# Reading a nanobody interface, substitution by substitution

The surface this nanobody covers is mainly a short helix, a nearby strand with an exposed backbone edge, and the loop between them. It belongs to a bacterial putative Se/S carrier protein-like domain-containing protein. All structures and binding outcomes here come from computation, not experiment.

Target: MNAQQYCVFLFPSVSYVLKAEKILKDRKIDHKLIPVPRQISADCGVCLRIAVDQQEIVVGMLQGTADWESMVLL

Starting nanobody: QVQLQESGGGLVQAGGSLRLSCAASGRTSGIFSMGWYRQAPGKEREFVATIINGVPTKYADSVKGRFTISRDNAKNTVYLQMNSLKPEDTAVYYCAAMLRLDDGLLMFRPSDYYWGQGTQVTVSS

Computed backbone of the complex, before any changes:
Amino acid sequence: MNAQQYCVFLFPSVSYVLKAEKILKDRKIDHKLIPVPRQISADCGVCLRIAVDQQEIVVGMLQGTADWESMVLL
Amino acid sequence: QVQLQESGGGLVQAGGSLRLSCAASGRTSGIFSMGWYRQAPGKEREFVATIINGVPTKYADSVKGRFTISRDNAKNTVYLQMNSLKPEDTAVYYCAAMLRLDDGLLMFRPSDYYWGQGTQVTVSS
């Protein structure tokens, strides 16, 4: 039984996160808004978590459409 | 810095084949993955295929069984063999490379993704 691996996308602000979430919802991509993990940053904020196997698909969807700041493989 | 140069695009009849190439130059030792995306006018850029050392190749569902990604390590070149082409495969195809620059977290910014200029593939019915 394999543990599910995730990655997170960080954005400049909440409005960017919500725009990206809408794109993922419209495409039926499983995701979750979570607090930014402490190992990445001590700052408050939310980020967009997805299964790592969807990383390439999401990068394509967001390219030129929603400005993401960084992506971290967990 | 990495530079990517695509080639092999063109006009082809439905059911035909094309082979795309992407040659990488520059700081190629830092490349984490290479792959292909495509974008039709007015649409989002769509993932097509990726190759990562030690990981099975990955394909978008829309191209599985028809497209094959491969790599020539000696030439720092990846290929996309496209068979059984359909009009819906018409797009600009972009080679992409993702670089790993840090030893810590696997953190990537948009500037760590390198894109080629794109090569047009047009499939006529």
């Amino acid at each position: 039984m394999n543990a599910q691996q995730y990655c997170v996308f960080l954005f400049p602000s909440v409005s960017y996160v919500l725009k990206a979430e809408k794109i993922l919802k419209d495409r039926k991509i499983d995701h979750k808004l979570i607090p930014v993990p402490r190992q990445i940053s001590a700052d408050c904020g939310v980020c967009l978590r997805i299964a790592v196997d969807q990383q390439e698909i999401v990068v394509g969807m967001l390219q030129g459409t929603a400005d993401w700041e960084s992506m971290v493989l967990l | 810095q990495v530079q990517l140069q695509e080639s092999g695009g063109g006009l082809v009849q439905a059911g035909g084949s094309l082979r795309l190439s992407c040659a990488a130059s520059g700081r190629t030792s830092g490349i984490f993955s290479m792959g292909w995306y495509r974008q039709a006018p007015g649409k989002e850029r769509e993932f097509v295929a990726t190759i990562i050392n030690g990981v099975p190749t990955k394909y978008a569902d829309s191209v599985k069984g028809r497209f094959t990604i491969s790599r020539d390590n000696a030439k720092n070149t990846v290929y996309l063999q496209m068979n059984s082409l359909k009009p819906e495969d018409t797009a600009v195809y972009y080679c992409a490379a993702m670089l790993r620059l840090d030893d810590g977290l696997l953190m990537f910014r948009p500037s760590d993704y390198y894109w080629g200029q794109g090569t047009q593939v047009t499939v006529s019915s």

The nanobody's framework and CDR2 loop meet the helix around target Glu56, while its long CDR3 loop runs alongside the strand at target Met71 and Leu73. Every substitution is in the nanobody, and each mutant is built from, and compared with, the best design so far. Numbering is sequential rather than by an antibody scheme.

## Glutamate in place of Met98

What does a charge do at the base of CDR3, where Met98 grazes target Gln55 and Met71?

The mutant is predicted to bind far worse, and it has no reliable pose. A likely reason is that glutamate must shed water to sit beside the target's nonpolar Met71.

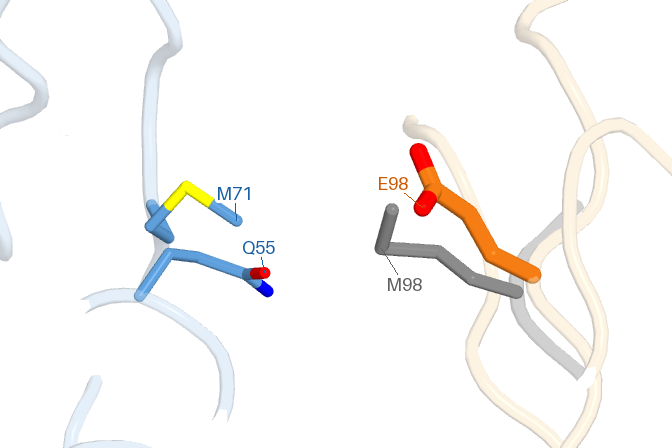
Glutamate in place of Met98 near target Gln55 and Met71, with the old side chain gray, the new one orange and target residues blue. Each close-up shows one of several predicted models, with close polar atoms joined by dashes; the text follows the consensus of the predictions, so the two can differ.

## Histidine in place of Tyr113

In CDR3, Tyr113 hydrogen-bonds to target Gln55 and rests against target Val59 and Trp68. Can another ring do that job?

Histidine is predicted to destabilize the complex severely, leaving the nanobody's placement uncertain. Its smaller, more polar ring probably covers this hydrophobic patch poorly.

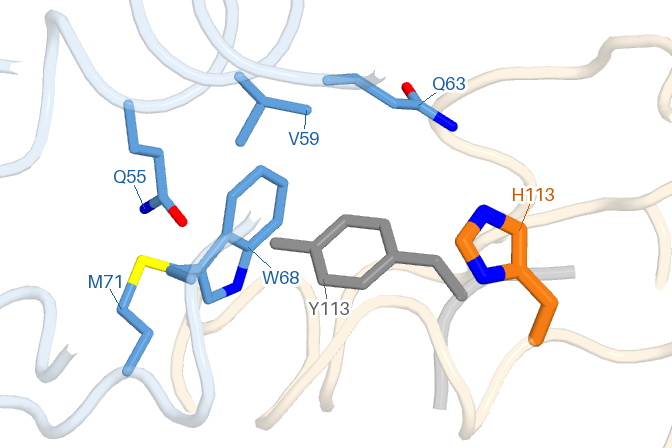
Histidine in place of Tyr113, with target Gln55, Val59 and Trp68.

## Tyrosine in place of Phe32 and Pro110, threonine in place of Leu101

Neither Phe32 in CDR1 nor Leu101 in CDR3 keeps a contact with the target, while Pro110, also in CDR3, leans on target Trp68. What happens when all three gain hydroxyl groups?

This mutant is predicted to bind better and becomes the best design so far. Tyr110 touches target Asp67, Trp68 and Glu69, hydrogen-bonding to Asp67 and pairing backbones with Glu69. Tyr32 reaches target Leu73, and Thr101 stays out of contact. Elsewhere, nanobody Glu44, Met98 and Trp115 settle against target Met61, Met71 and Val59, respectively. The added rings plausibly broaden the interface, but no single substitution can take the credit.

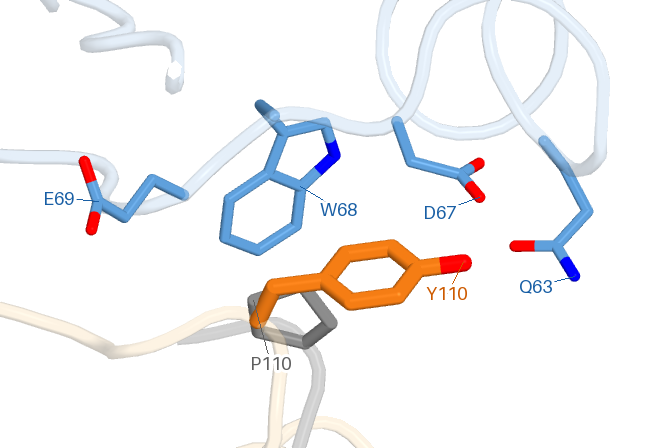
Tyrosine in place of Pro110, with target Gln63, Asp67, Trp68 and Glu69.

## Proline in place of Leu106

Leu106 in CDR3 lies against target Leu73, and their backbones share a hydrogen bond. How does a more rigid residue fare?

Proline is predicted to destabilize the complex greatly, and no dependable pose emerges. It lacks a backbone NH and restricts the chain's shape, so it probably disrupts pairing with the target strand.

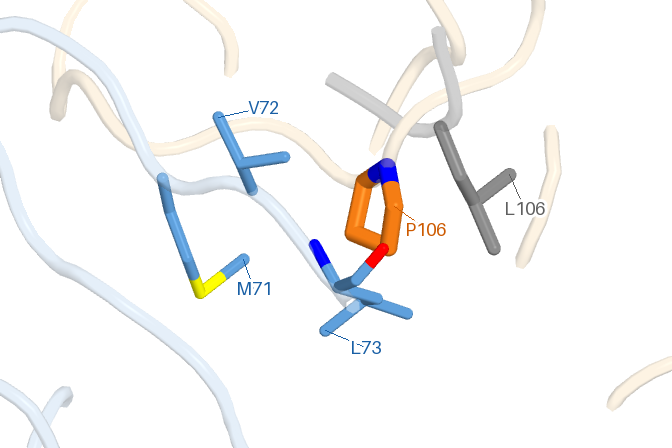
Proline in place of Leu106, with target Met71, Val72 and Leu73.

## Isoleucine in place of Leu105, lysine in place of Arg109

Within CDR3, Leu105 contacts target Ile40, and Arg109 brushes target Trp68, Glu69 and Ser70. Do two conservative substitutions matter?

The pair is predicted to bind much worse, with no trustworthy pose to inspect. Hydrophobicity and charge are preserved, which suggests that shape matters at one or both positions.

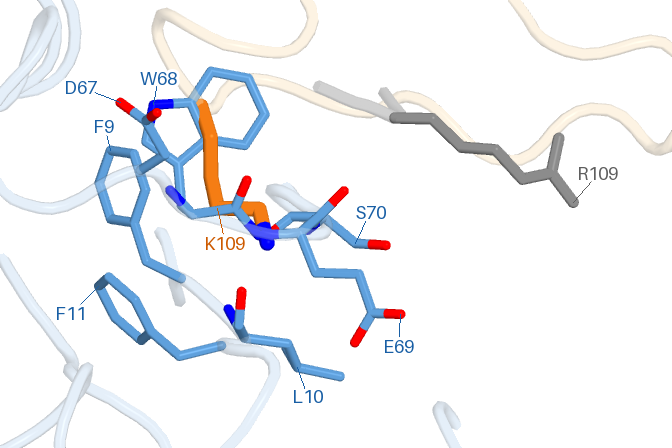
Lysine in place of Arg109, with target Trp68, Glu69 and Ser70.

## Valine in place of Leu105

What if only Leu105, the partner of target Ile40, changes?

Valine alone is predicted to destabilize the complex sharply. The pose is uncertain, but a shorter side chain that branches next to the backbone may miss target Ile40 or reshape the loop.

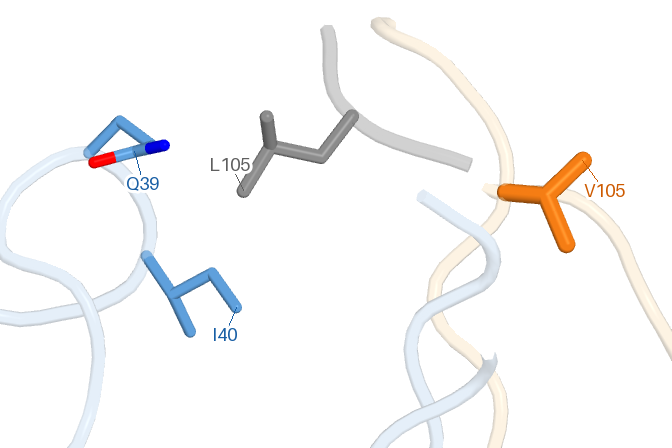
Valine in place of Leu105, with target Gln39 and Ile40.

## Methionine in place of Tyr113

In the best design so far, Tyr113 sits against target Val59 and Trp68. Can a flexible, nonpolar chain replace its ring?

Methionine is predicted to stabilize the complex and is carried forward. It keeps the contact with target Val59, which nanobody Tyr37 now touches and Trp115 leaves. Nanobody Tyr110 also gains a hydrogen bond to target Gln63. The site seems to need hydrophobic cover more than a ring, and methionine may give its neighbors room to adjust.

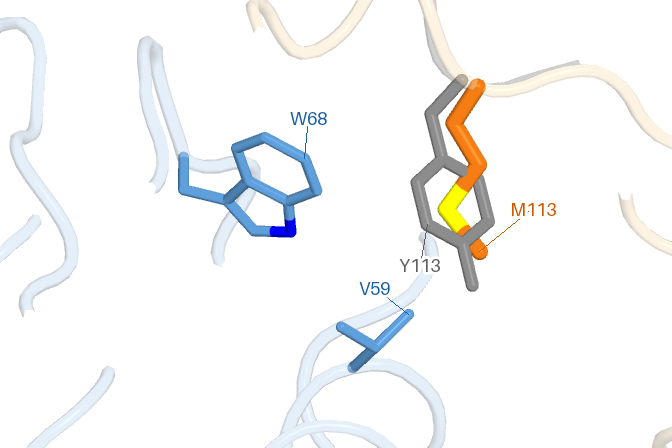
Methionine in place of Tyr113, with target Val59 and Trp68.

## Serine in place of Gly30, proline in place of Leu106, isoleucine in place of Met107

Gly30 in CDR1 has no lasting contact, Leu106 pairs with target Leu73, and Met107 touches target Val72. How does proline behave in this company?

The mutant is predicted to bind far worse. The pose shifts: Pro106 only skims target Gln55 and Met71, Ser30 and Ile107 hold no contact, and nanobody Tyr32 loses target Leu73. Given its effect alone, proline is the likeliest cause, though the others may contribute.

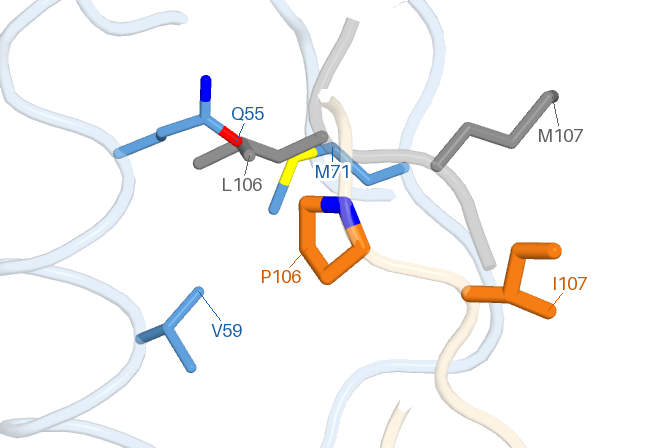
Proline in place of Leu106 and isoleucine in place of Met107, with target Gln55, Val59 and Met71.

## Arginine in place of Lys58

Lys58 in CDR2 forms a salt bridge with target Glu56 and a hydrogen bond to the backbone of target Asp53. Will another positive residue serve?

Arginine is predicted to destabilize the complex heavily. The nanobody adopts a different pose, with Arg58 touching target Met61 and hydrogen-bonding to target Thr65 and the backbone of target Gly60 and Gln63. Charge alone appears insufficient, perhaps because arginine's broad tip fits the original site poorly.

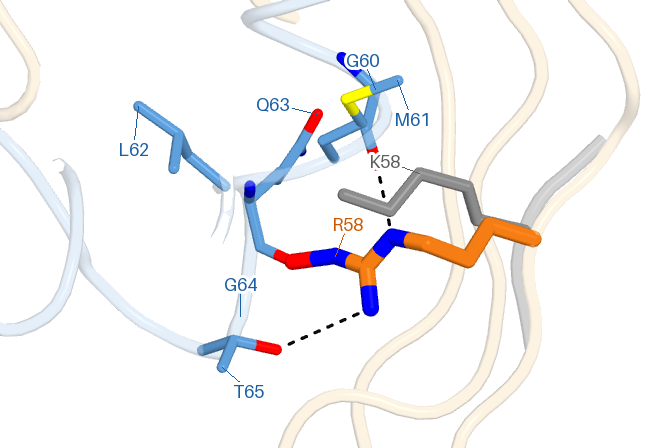
Arginine in place of Lys58, with target Gly60, Met61, Gln63 and Thr65.

## Methionine in place of Tyr32

Tyr32 rests on target Leu73. Does trading a ring for methionine suit this position?

Here the mutant is predicted to bind much worse. It docks differently, with Met32 just grazing target Glu56. The ring may help hold the original arrangement, though one contact hardly explains so large a change.

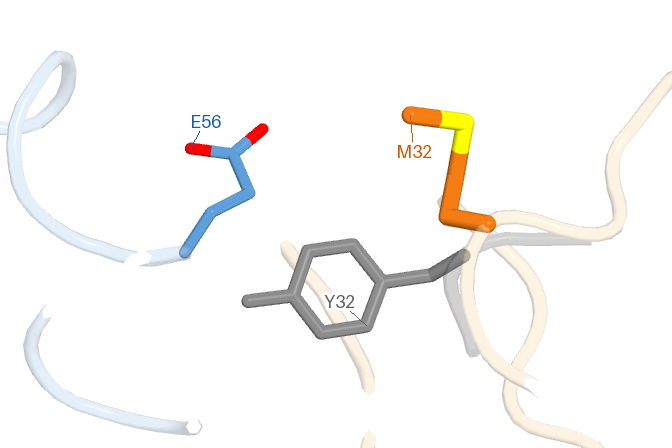
Methionine in place of Tyr32, with target Glu56.

## Serine in place of Pro56, leucine in place of Met98

Pro56 in CDR2 makes no consistent contact, and Met98 touches target Met71. What follows from changing both?

Together they are predicted to stabilize the complex, and both join the best design so far. Ser56 remains off the target, and Leu98 still meets target Met71. Nanobody Met113 gains target Trp68, while Lys58 loses its hydrogen bond to target Asp53. Leucine may fit this nonpolar spot more snugly, but the contacts neither explain the gain clearly nor separate the two substitutions.

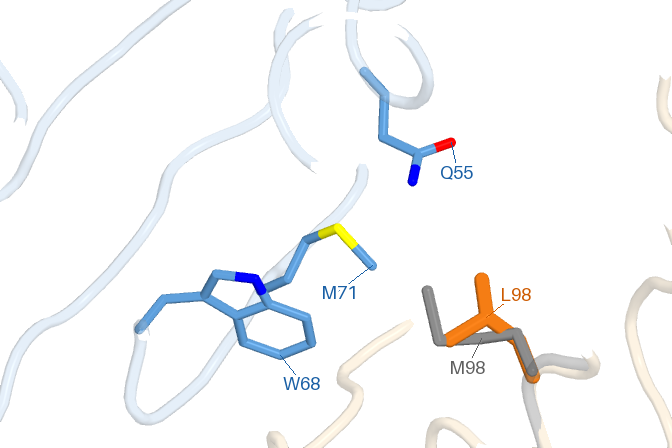
Leucine in place of Met98, with target Gln55, Trp68 and Met71.

## Isoleucine in place of Leu105, tyrosine in place of Phe108, tryptophan in place of Tyr110

Leu105 touches target Ile40. Phe108 covers target Met71 and Leu73, pairing backbones with the former, and Tyr110 hydrogen-bonds to target Gln63, Asp67 and Glu69. How does CDR3 take three related replacements?

The combination is predicted to bind far worse. Tyr108 preserves the old contacts, but Ile105 only brushes target Gln39 and Val72. Trp110 keeps target Trp68 and Glu69 while losing the bonds to Gln63 and Asp67. The losses at either position could contribute.

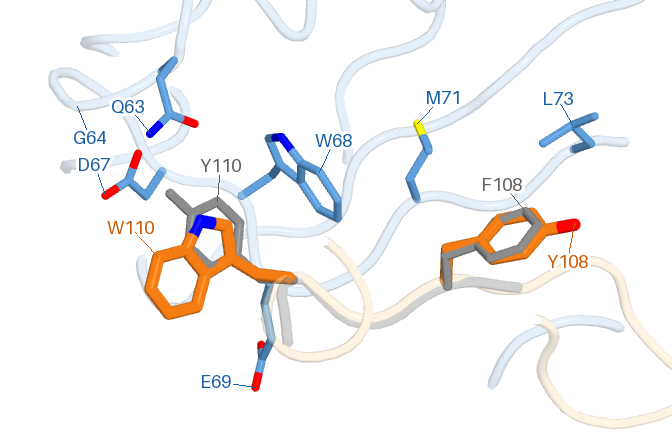
Tyrosine in place of Phe108 and tryptophan in place of Tyr110, with target Asp67, Trp68, Met71 and Leu73.

## Glycine in place of Lys58, methionine in place of Phe108

Lys58 bridges to target Glu56, and Phe108 lies across target Met71 and Leu73. What does more flexibility at both sites bring?

These substitutions are predicted to destabilize the complex strongly, with no credible pose. Removing a salt bridge and a flat hydrophobic face probably weakens the hold on both helix and strand, in unknown proportions.

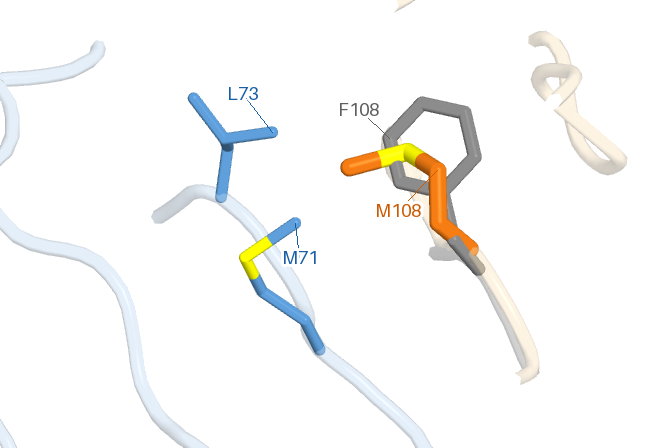
Methionine in place of Phe108, with target Met71 and Leu73.

## Tyrosine in place of Lys58

Can a neutral, polar ring stand in for lysine beside target Glu56?

With tyrosine, the nanobody is predicted to bind much worse. Tyr58 finds no stable partner, and nanobody Tyr37, Tyr110 and Met113 lose contacts too. The salt bridge may therefore help position the wider interface.

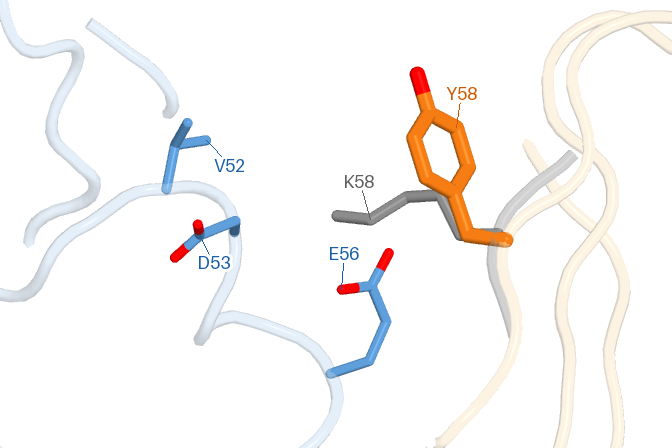
Tyrosine in place of Lys58, with target Val52, Asp53 and Glu56.

## Tyrosine in place of Phe108, tryptophan in place of Met113

Phe108 covers target Met71 and Leu73, while Met113 covers target Val59 and Trp68. How do larger side chains fare?

They are predicted to destabilize the complex greatly. Trp113 keeps both partners, and Tyr108 holds target Met71 but loses Leu73. Nanobody Tyr32 and Leu98 lose their packing, and Tyr110 its hydrogen bond to target Asp67. Extra bulk at either site may displace the neighbors.

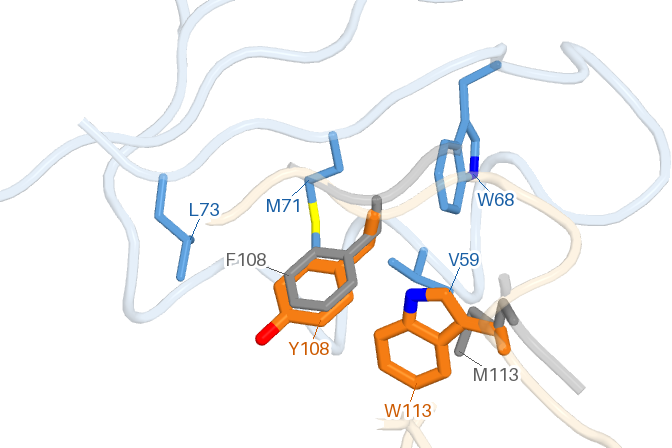
Tyrosine in place of Phe108 and tryptophan in place of Met113, with target Val59, Trp68, Met71 and Leu73.

## Threonine in place of Lys58, methionine in place of Tyr110

Lys58 pairs with target Glu56, and Tyr110 hydrogen-bonds to target Gln63 and Asp67. What do smaller residues do here?

This mutant is predicted to bind worse. Thr58 is out of contact, and Met110 lacks those hydrogen bonds. It still lies against target Asp67 and Trp68 and pairs backbones with target Glu69, which may limit the damage.

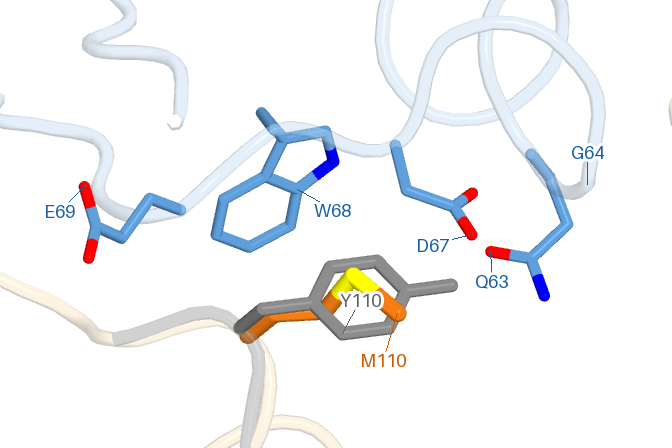
Methionine in place of Tyr110, with target Gln63, Asp67, Trp68 and Glu69.

## Phenylalanine in place of Tyr32 and Tyr110, isoleucine in place of Leu98

Tyr32 touches target Leu73, Leu98 touches target Met71, and Tyr110 bonds to target Gln63, Asp67 and Glu69. How much do two hydroxyls and a branch point matter?

The mutant is predicted to bind far worse. Phe32 and Ile98 make only glancing contact, while Phe110 now pairs backbones with target Met71 and touches target Leu73. CDR3 appears to slip along the strand, although the cause cannot be assigned to one substitution.

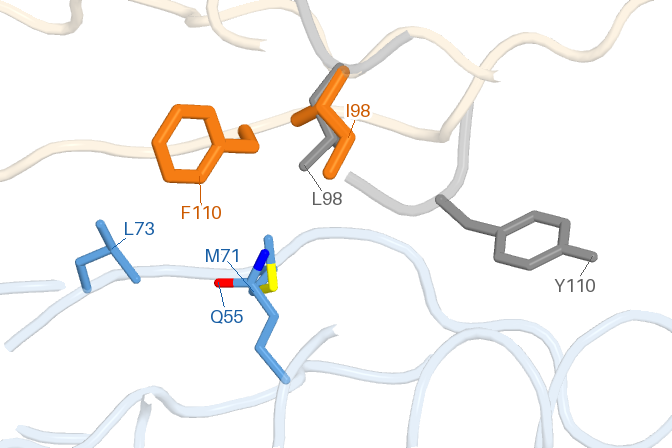
Phenylalanine in place of Tyr110 and isoleucine in place of Leu98, with target Gln55, Met71 and Leu73.

## What this target wants from a binder

The best design overall carries Tyr32, Ser56, Leu98, Thr101, Tyr110 and Met113, and is predicted to bind far better than the start.

Final nanobody: QVQLQESGGGLVQAGGSLRLSCAASGRTSGIYSMGWYRQAPGKEREFVATIINGVSTKYADSVKGRFTISRDNAKNTVYLQMNSLKPEDTAVYYCAALLRTDDGLLMFRYSDMYWGQGTQVTVSS

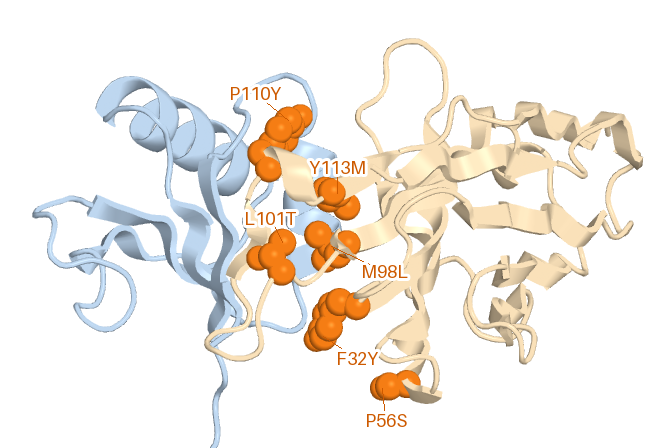
The final complex, with the target pale blue, the nanobody pale orange and side chains that differ from the start as orange spheres.

Along the target strand, the predictions favor backbone pairing of nanobody Leu106, Phe108 and Tyr110 with target Leu73, Met71 and Glu69, respectively. Around it they favor well-fitted hydrophobic packing from nanobody Tyr32, Leu98, Leu105 and Phe108. Tyrosine at nanobody position 110 offers both a ring for target Trp68 and hydrogen bonds to target Gln63 and Asp67.

On the helix, they favor nanobody Lys58 opposite target Glu56 and a flexible, nonpolar Met113 over target Val59 and nearby Trp68. Framework residues Tyr37, Glu44, Arg45, Phe47 and Trp115 add further contacts, though no mutant tests them.

The predictions argue against proline in the paired stretch of CDR3, negative charge at nanobody position 98, histidine at 113, methionine at 32 and replacing Lys58. Even close relatives, such as valine in place of Leu105 or arginine in place of Lys58, carry large predicted costs, so this surface seems to select for side-chain shape as well as chemistry.